Designing a minibinder against a bacterial sulfotransferase domain

The target is a bacterial sulfotransferase domain-containing protein. Its site spans several helices and loops, with a hydrophobic patch bordered by charged residues.

Target sequence: MQMSESIIIVTGLPRSGTSMMMKMLQSGGMEVVIDNIRKADEDNPEGYYEFEKVKKLKEDASWLDGVEGKVVKMASMLLYDLPSDKNYRLIFMKRNLEEILLSQRKMLERNGAEDNIDDEEMRRLFSKHLEEIEGWLSGQQNLEVLYVDYNDMLKKPQENVRNLNGFLDNILDTDRMIKVVDASLYRNKKTGGITAQEKEPENVPESVKDDEKIKARLSELGYM

Starting binder, 64 residues: MADDLRLTPEQRRAFDEYYEALRRHPRRRSGRRPSPERAAYEAALFILYYAAEGGSFPSFFRRR

This is the structural model for those sequences.
């Protein structure tokens, strides 16, 4: 099935890098399905890339007619409601769950909605969801899935963007996509973004080498 | 499940509405309605996803 005959979906948990991926694909030449109702803000400076009809997918999926070859952002809990008579390519963003929880906590604190949701319960629910949705996806004939690790994309953008482009029939401008990744990396560094970095490594780990690659890319961009 | 979340009144209302929609409507792909436990779990995910994103909660339900 060619990409032009499939609906492209960027999905995952909140705070897993789905908005960055939407911006990458748009910059690389894909048409995005968005309504621009929710504007960029301090919690998501690149914009949210939302389409409100996605939230009502269970009630009305008719908007999926005519969006083949385009990309839409969709919460992973909604994937169960996709019509079975269409073909999809999913880009499933993955990120360390503890990083997701910390990012969500910071967002809630900025918005004055502090601590009204228990982190332990959120961890349990999201973890169960990820296990179940990934198992379910593996059994679906009309869904093709590429899993993309958020931090690995930041550390090794050239390799990951090439792989992503291959998943999308090699029609995208990879240089433009890499620039989006680099900008996101810089912003994470400036704002003290949540990362797995930081502890003294107990052996010579890949994470030490990954930090040097991140520093090198920031230096190439003139930020260090 | 809902008792484990400290929901605002707006979030509680949205949880209840989504829960009822899940219980009332068969899934498009399977044709089955979720159990009470499954519906509560999915309603909790819905609230947590959109609360974390700071987005508005859509009305899922017909007004009948």

All structures and outcomes here are computed predictions, untested by experiment.

At the start, the binder's second helix lays Leu45, Leu48 and Tyr49 across a patch that includes target Pro14, Met77, Met122, Leu125 and Phe126. The loop between the binder's helices and its C-terminal tail lie along the target's stretch from Lys55 to Lys58.

What happens with P34L, at a binder loop proline that makes no lasting contact with the target? Predicted binding is stronger, and this mutant becomes the working design. Leu34 makes no lasting contact either, but binder His25, Arg27 and Arg29 gain contacts with target Lys58, Tyr80 and Pro83, respectively, while binder Phe46 leaves target Met77. Removing the rigid proline may let the loop settle against the target.

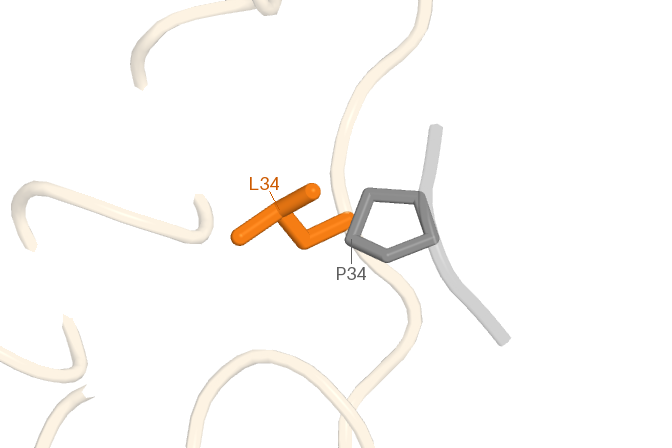
P34L, with no target residue near enough to draw; close-ups show old side chains in gray, new ones in orange and target residues in blue. Only one of the repeated predictions is pictured each time, with dashes for its possible hydrogen bonds; the description keeps to bonds found in a majority of the models.

What about A52M, where the small alanine on the binder's second helix touches only target Gln104? This brings a predicted gain and is kept. Met52 still meets target Gln104 and also reaches Pro14, Met122 and Phe126. Its long, flexible side chain probably fills hydrophobic space that alanine leaves empty.

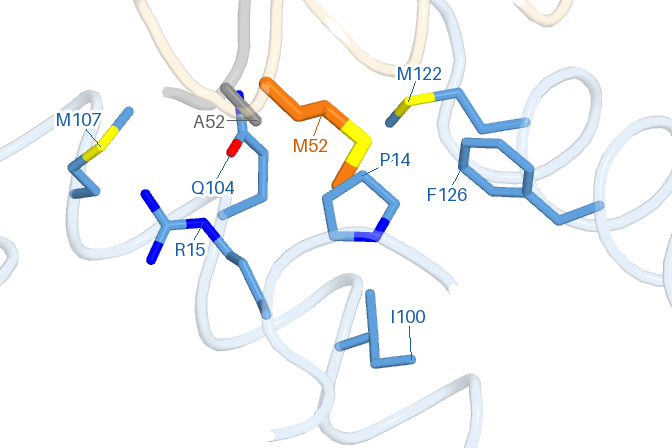
A52M among target Pro14, Gln104, Met122, Phe126 and their neighbours.

How does S30T/R62A fare, changing two binder loop residues with no steady hold on the target? Predicted binding is about the same, and the working design stays as it is. Neither new residue engages the target. Hydrogen bonds from binder Pro26 to target Lys58 and from binder Arg29 to target Pro83 disappear, apparently at little cost.

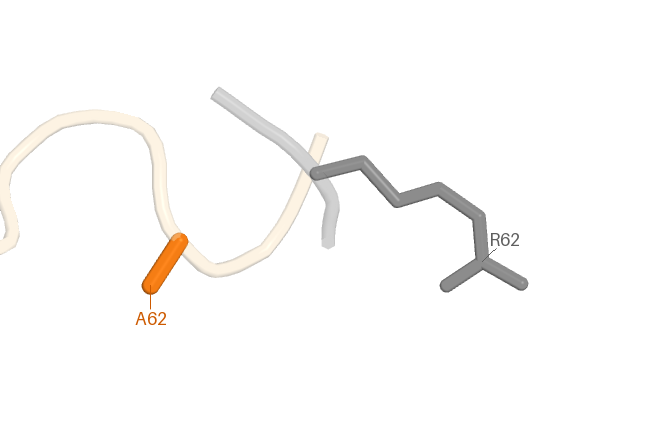
R62A, with the earlier binder laid onto the new pose and no target residue close enough to show.

What should we expect from R29H/F61N? Binder Arg29 hydrogen-bonds to target Gln140, Asn142 and the backbone of Leu82 and Pro83, and rests on Ser84 and Trp136, while binder Phe61 has no regular partner. The result is a predicted gain, and both substitutions are carried forward. His29 packs against target Trp136 and hydrogen-bonds to it, and the backbone of Asn61 bonds to target Glu59. A compact partner for the tryptophan or a better anchored tail could be responsible, and this mutant alone cannot separate them.

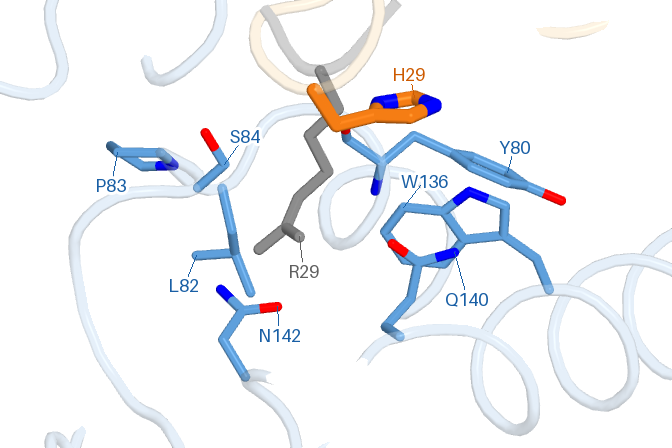
R29H with nearby target residues, including Leu82, Pro83, Trp136 and Gln140.

Where does R28V/F60D lead? Binder Arg28 hydrogen-bonds to the backbone of target Leu57, Lys58 and Asp81 and touches Pro83, and binder Phe60 lies against target Lys56 and Glu59. The predicted loss is large, and the mutant is dropped. It cannot be placed reliably on the target, so its contacts are unknown. Valine cannot supply arginine's side-chain hydrogen bonds, and aspartate might repel target Glu59, so either could be at fault.

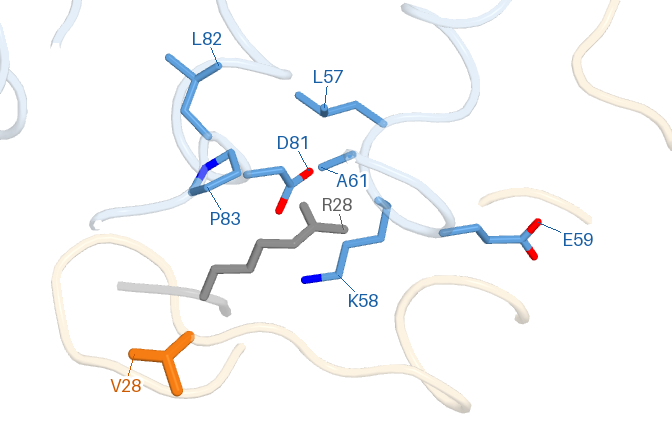
R28V, laid onto the earlier design's pose, near target Leu57, Lys58, Asp81 and Pro83.

What does Q11L/P58W do, given that binder Gln11, in the first helix, only grazes target Asn116, and binder Pro58, in the tail, sits on target Lys55 and Lys56? Predicted binding is much weaker, so neither is kept. Neither new side chain finds a steady partner, and binder Ser56 and Ser59 lose their backbone hydrogen bonds to those lysines. Proline may shape the tail for these bonds, though its effect is not isolated.

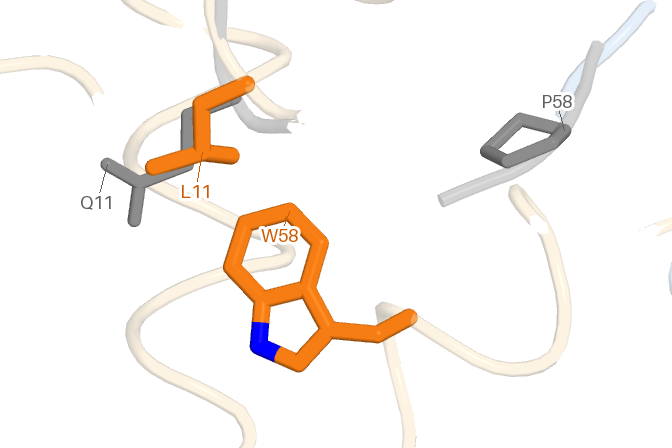
Q11L/P58W, with the earlier binder laid onto the new pose and no target residue within drawing range.

And H25R/G54N? Binder His25 lies against target Lys58 and Glu59, bonding to the lysine through its own backbone, and binder Gly54, just past the second helix, brushes target Arg38. A large predicted loss rules the pair out. The binder shifts, with Arg25 only skimming target Glu59 and Asn54 skimming target Arg38 and Met107. Binder Arg24 also loses its salt bridge to target Glu59. Arginine may fit poorly beside the lysine, or the turn may need glycine's flexibility.

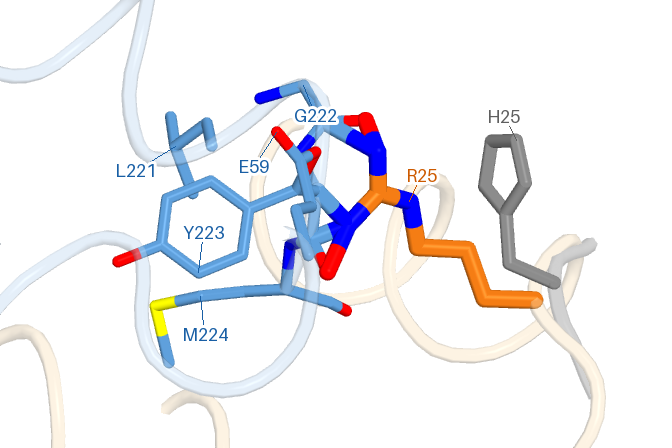
H25R, with the earlier binder laid onto the new pose, beside target Glu59 and Leu221 to Met224.

How does the interface respond to H25E/Y41E? Binder His25 sits by target Lys58 and Glu59, while Tyr41, on the binder's second helix, packs against target Leu125 and Lys128 and bonds to the backbone of Leu125 and His129. Predicted binding is weaker, and the working design stands. Glu25 still touches target Lys58 and Glu41 forms a salt bridge with target Lys128, but the bridge from binder Arg24 to target Glu59 goes. The new charge pair seems not to repay what the two substitutions give up.

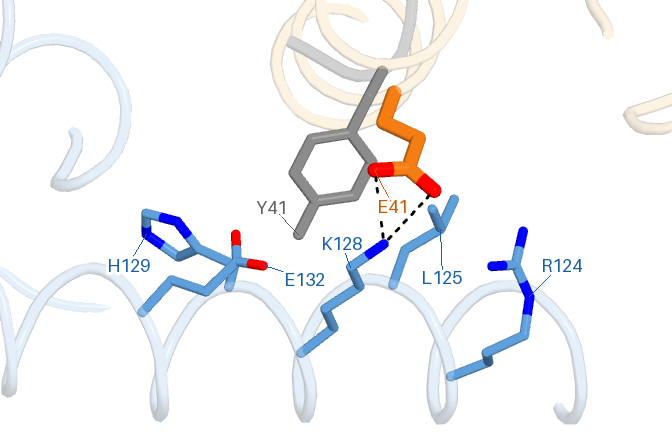
Y41E facing target Arg124, Leu125, Lys128, His129 and Glu132.

What if N61F restores the original tail residue, replacing the asparagine whose backbone bonds to target Glu59? That gives a predicted loss, so Asn61 stays. Phe61 has no lasting contact, and binder Met52 loses a backbone hydrogen bond to target Arg15. This single substitution indicates that Asn61 contributes in its own right, perhaps by favoring a tail shape that presents its backbone to the target.

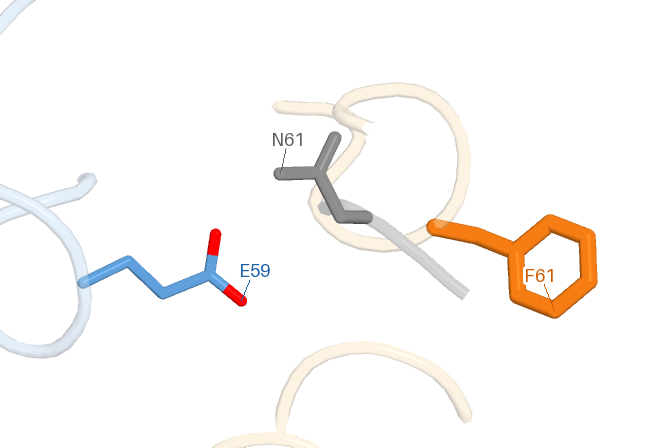
N61F beside target Glu59.

What follows from Y41F, which removes the hydroxyl of the binder tyrosine bonded to the backbone of target Leu125 and His129? Predicted binding is essentially unchanged, and tyrosine is retained. Phe41 packs against target Leu125, Lys128 and His129 without those bonds, suggesting that the ring matters more than the hydroxyl.

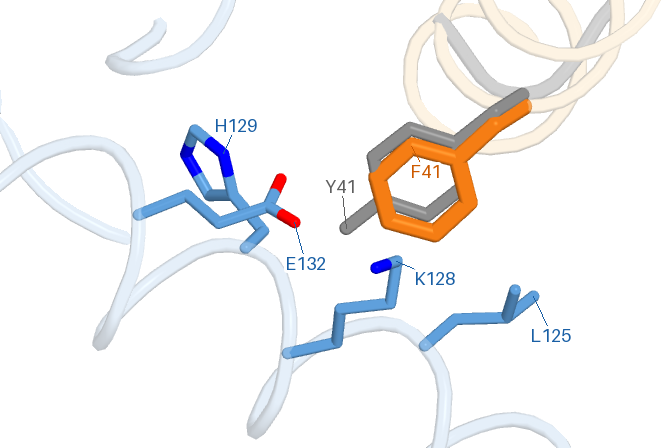
Y41F against target Leu125, Lys128, His129 and Glu132.

How about R6Y, near the binder's N-terminus, where arginine only lightly meets target Asn116? The prediction comes out about level, and the substitution is not adopted. The backbone of Tyr6 bonds to that asparagine, binder Leu5 reaches target Ile117 and Leu221, and binder Phe15 reaches target Tyr223. The contacts do not explain why these additions bring no gain.

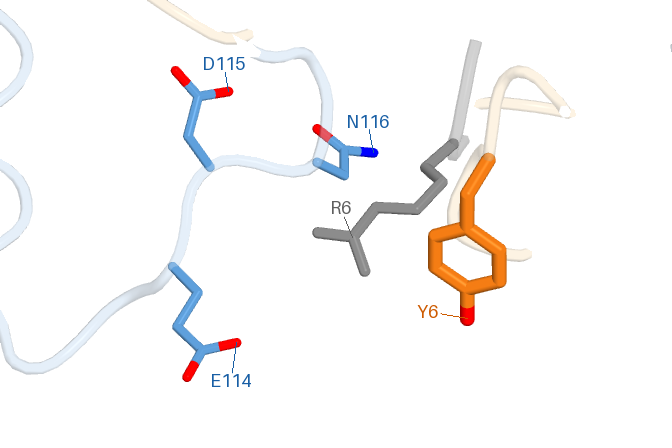
R6Y near target Glu114, Asp115 and Asn116.

What comes of L48T, at a leucine in the binder's second helix that touches target Ile117, Met122, Leu125 and Phe126? There is no clear predicted change, and leucine stays. Thr48 keeps all those partners except Ile117. Meanwhile binder Ala44 meets target Leu125, and binder Tyr49 bonds to the backbone of target Gly12, which may compensate for the smaller, more polar side chain.

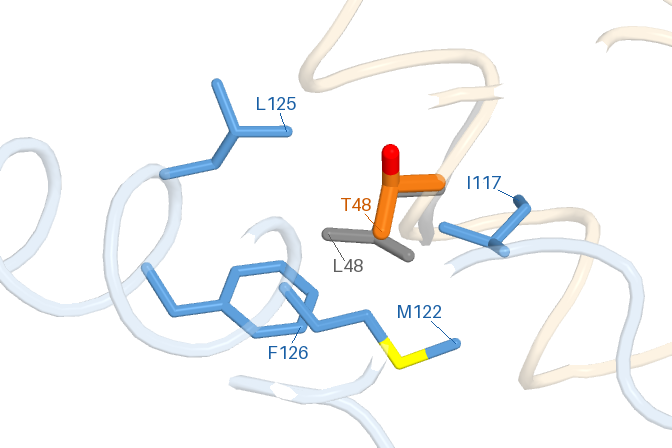
L48T among target Ile117, Met122, Leu125 and Phe126.

What is the effect of M1D, when the binder's first residue has only a glancing contact with target Glu121? Predicted binding holds about steady, so the working design is left alone. Asp1 has no regular partner, as might be expected of a loose chain end.

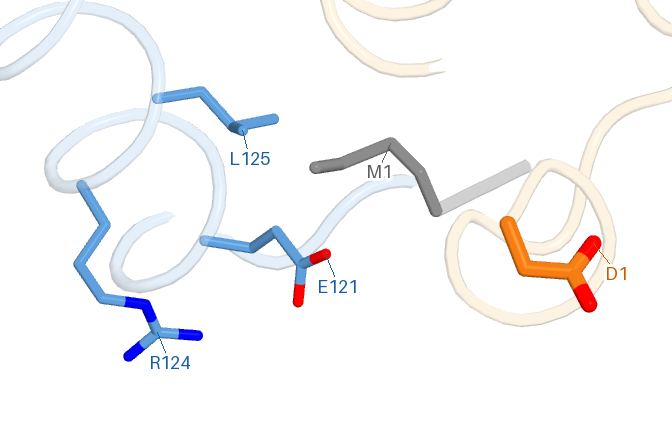
M1D with target Glu121, Arg124 and Leu125.

How does R27A/Y41I turn out? Binder Arg27 rests on target Tyr80, close to the like charge of Lys58, and binder Tyr41 lies along the target helix carrying Leu125, Lys128 and His129. Predicted binding is far weaker, and both are discarded. Ala27 has no steady contact, and Ile41 keeps target Leu125 and Lys128 but lacks the hydrogen bonds. Binder Leu22, Arg24 and His25 also lose contacts with target Lys58 or Glu59. Since Phe41 manages without the hydrogen bonds, a loosened loop or the missing aromatic ring is the likelier cause.

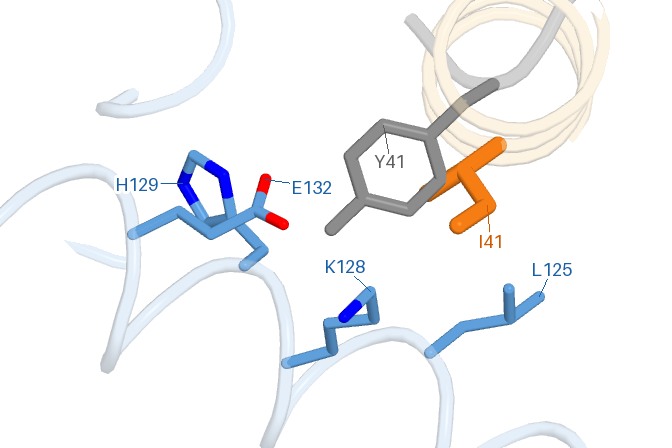
Y41I next to target Leu125, Lys128, His129 and Glu132.

What happens with L22E/H25E, where Leu22 in the binder's first helix and His25 just beyond it both lie against target Lys58? The outcome is a large predicted loss, and the mutant is set aside. Glu25 stays on that lysine, and Glu22 forms a salt bridge with it but also comes near target Asp81. Repulsion and the loss of leucine's packing may outweigh the bridge, although H25E, present in another weaker mutant, may share the blame.

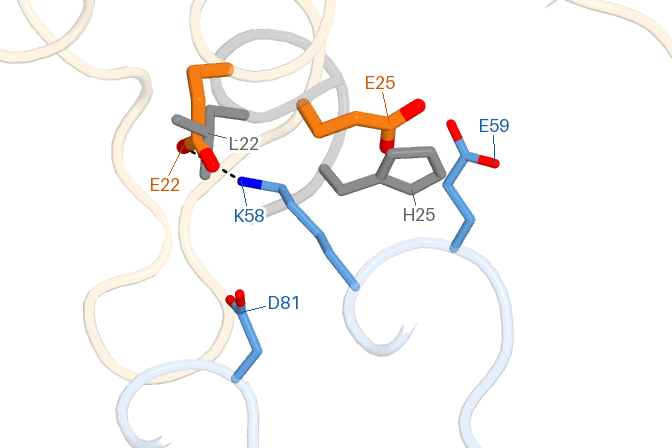
L22E/H25E around target Lys58, Glu59 and Asp81.

The best design overall carries R29H/P34L/A52M/F61N, and its predicted binding is much stronger than that of the start, with a confidently modelled interface.

Final sequence: MADDLRLTPEQRRAFDEYYEALRRHPRRHSGRRLSPERAAYEAALFILYYAMEGGSFPSFNRRR

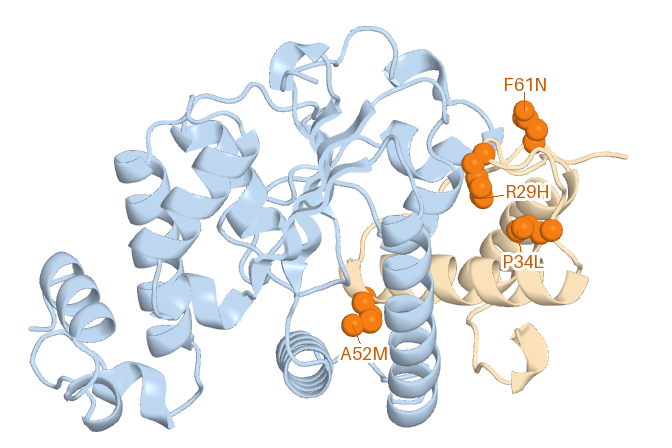
The final complex, with the target pale blue, the binder pale orange and side chains that differ from the start as orange spheres.

So what does this target want from a binder? The predictions favor a helix presenting Leu45, Leu48, Tyr49 and a long hydrophobic side chain such as Met52 to the patch around target Pro14, Met77, Met122, Leu125 and Phe126. Binder position 48 tolerates threonine, and position 41 does about equally well with tyrosine or phenylalanine. Outside that helix, they favor leucine over proline at binder position 34 and asparagine over phenylalanine at 61, while the substitutions tried at 1, 6, 30 and 62 matter little.

They also favor keeping the hold on target Lys55 to Glu59 provided by binder Leu22, Arg24, His25, Arg28, Pro58, Phe60 and Asn61, a mix of nonpolar packing, a salt bridge and backbone hydrogen bonds. The warnings come from paired substitutions, so individual blame is uncertain. On the binder, they argue against acidic residues at 22, 25 or 60, arginine at 25, shortening Arg27 or Arg28, replacing Gly54 or Pro58, and removing the ring at 41.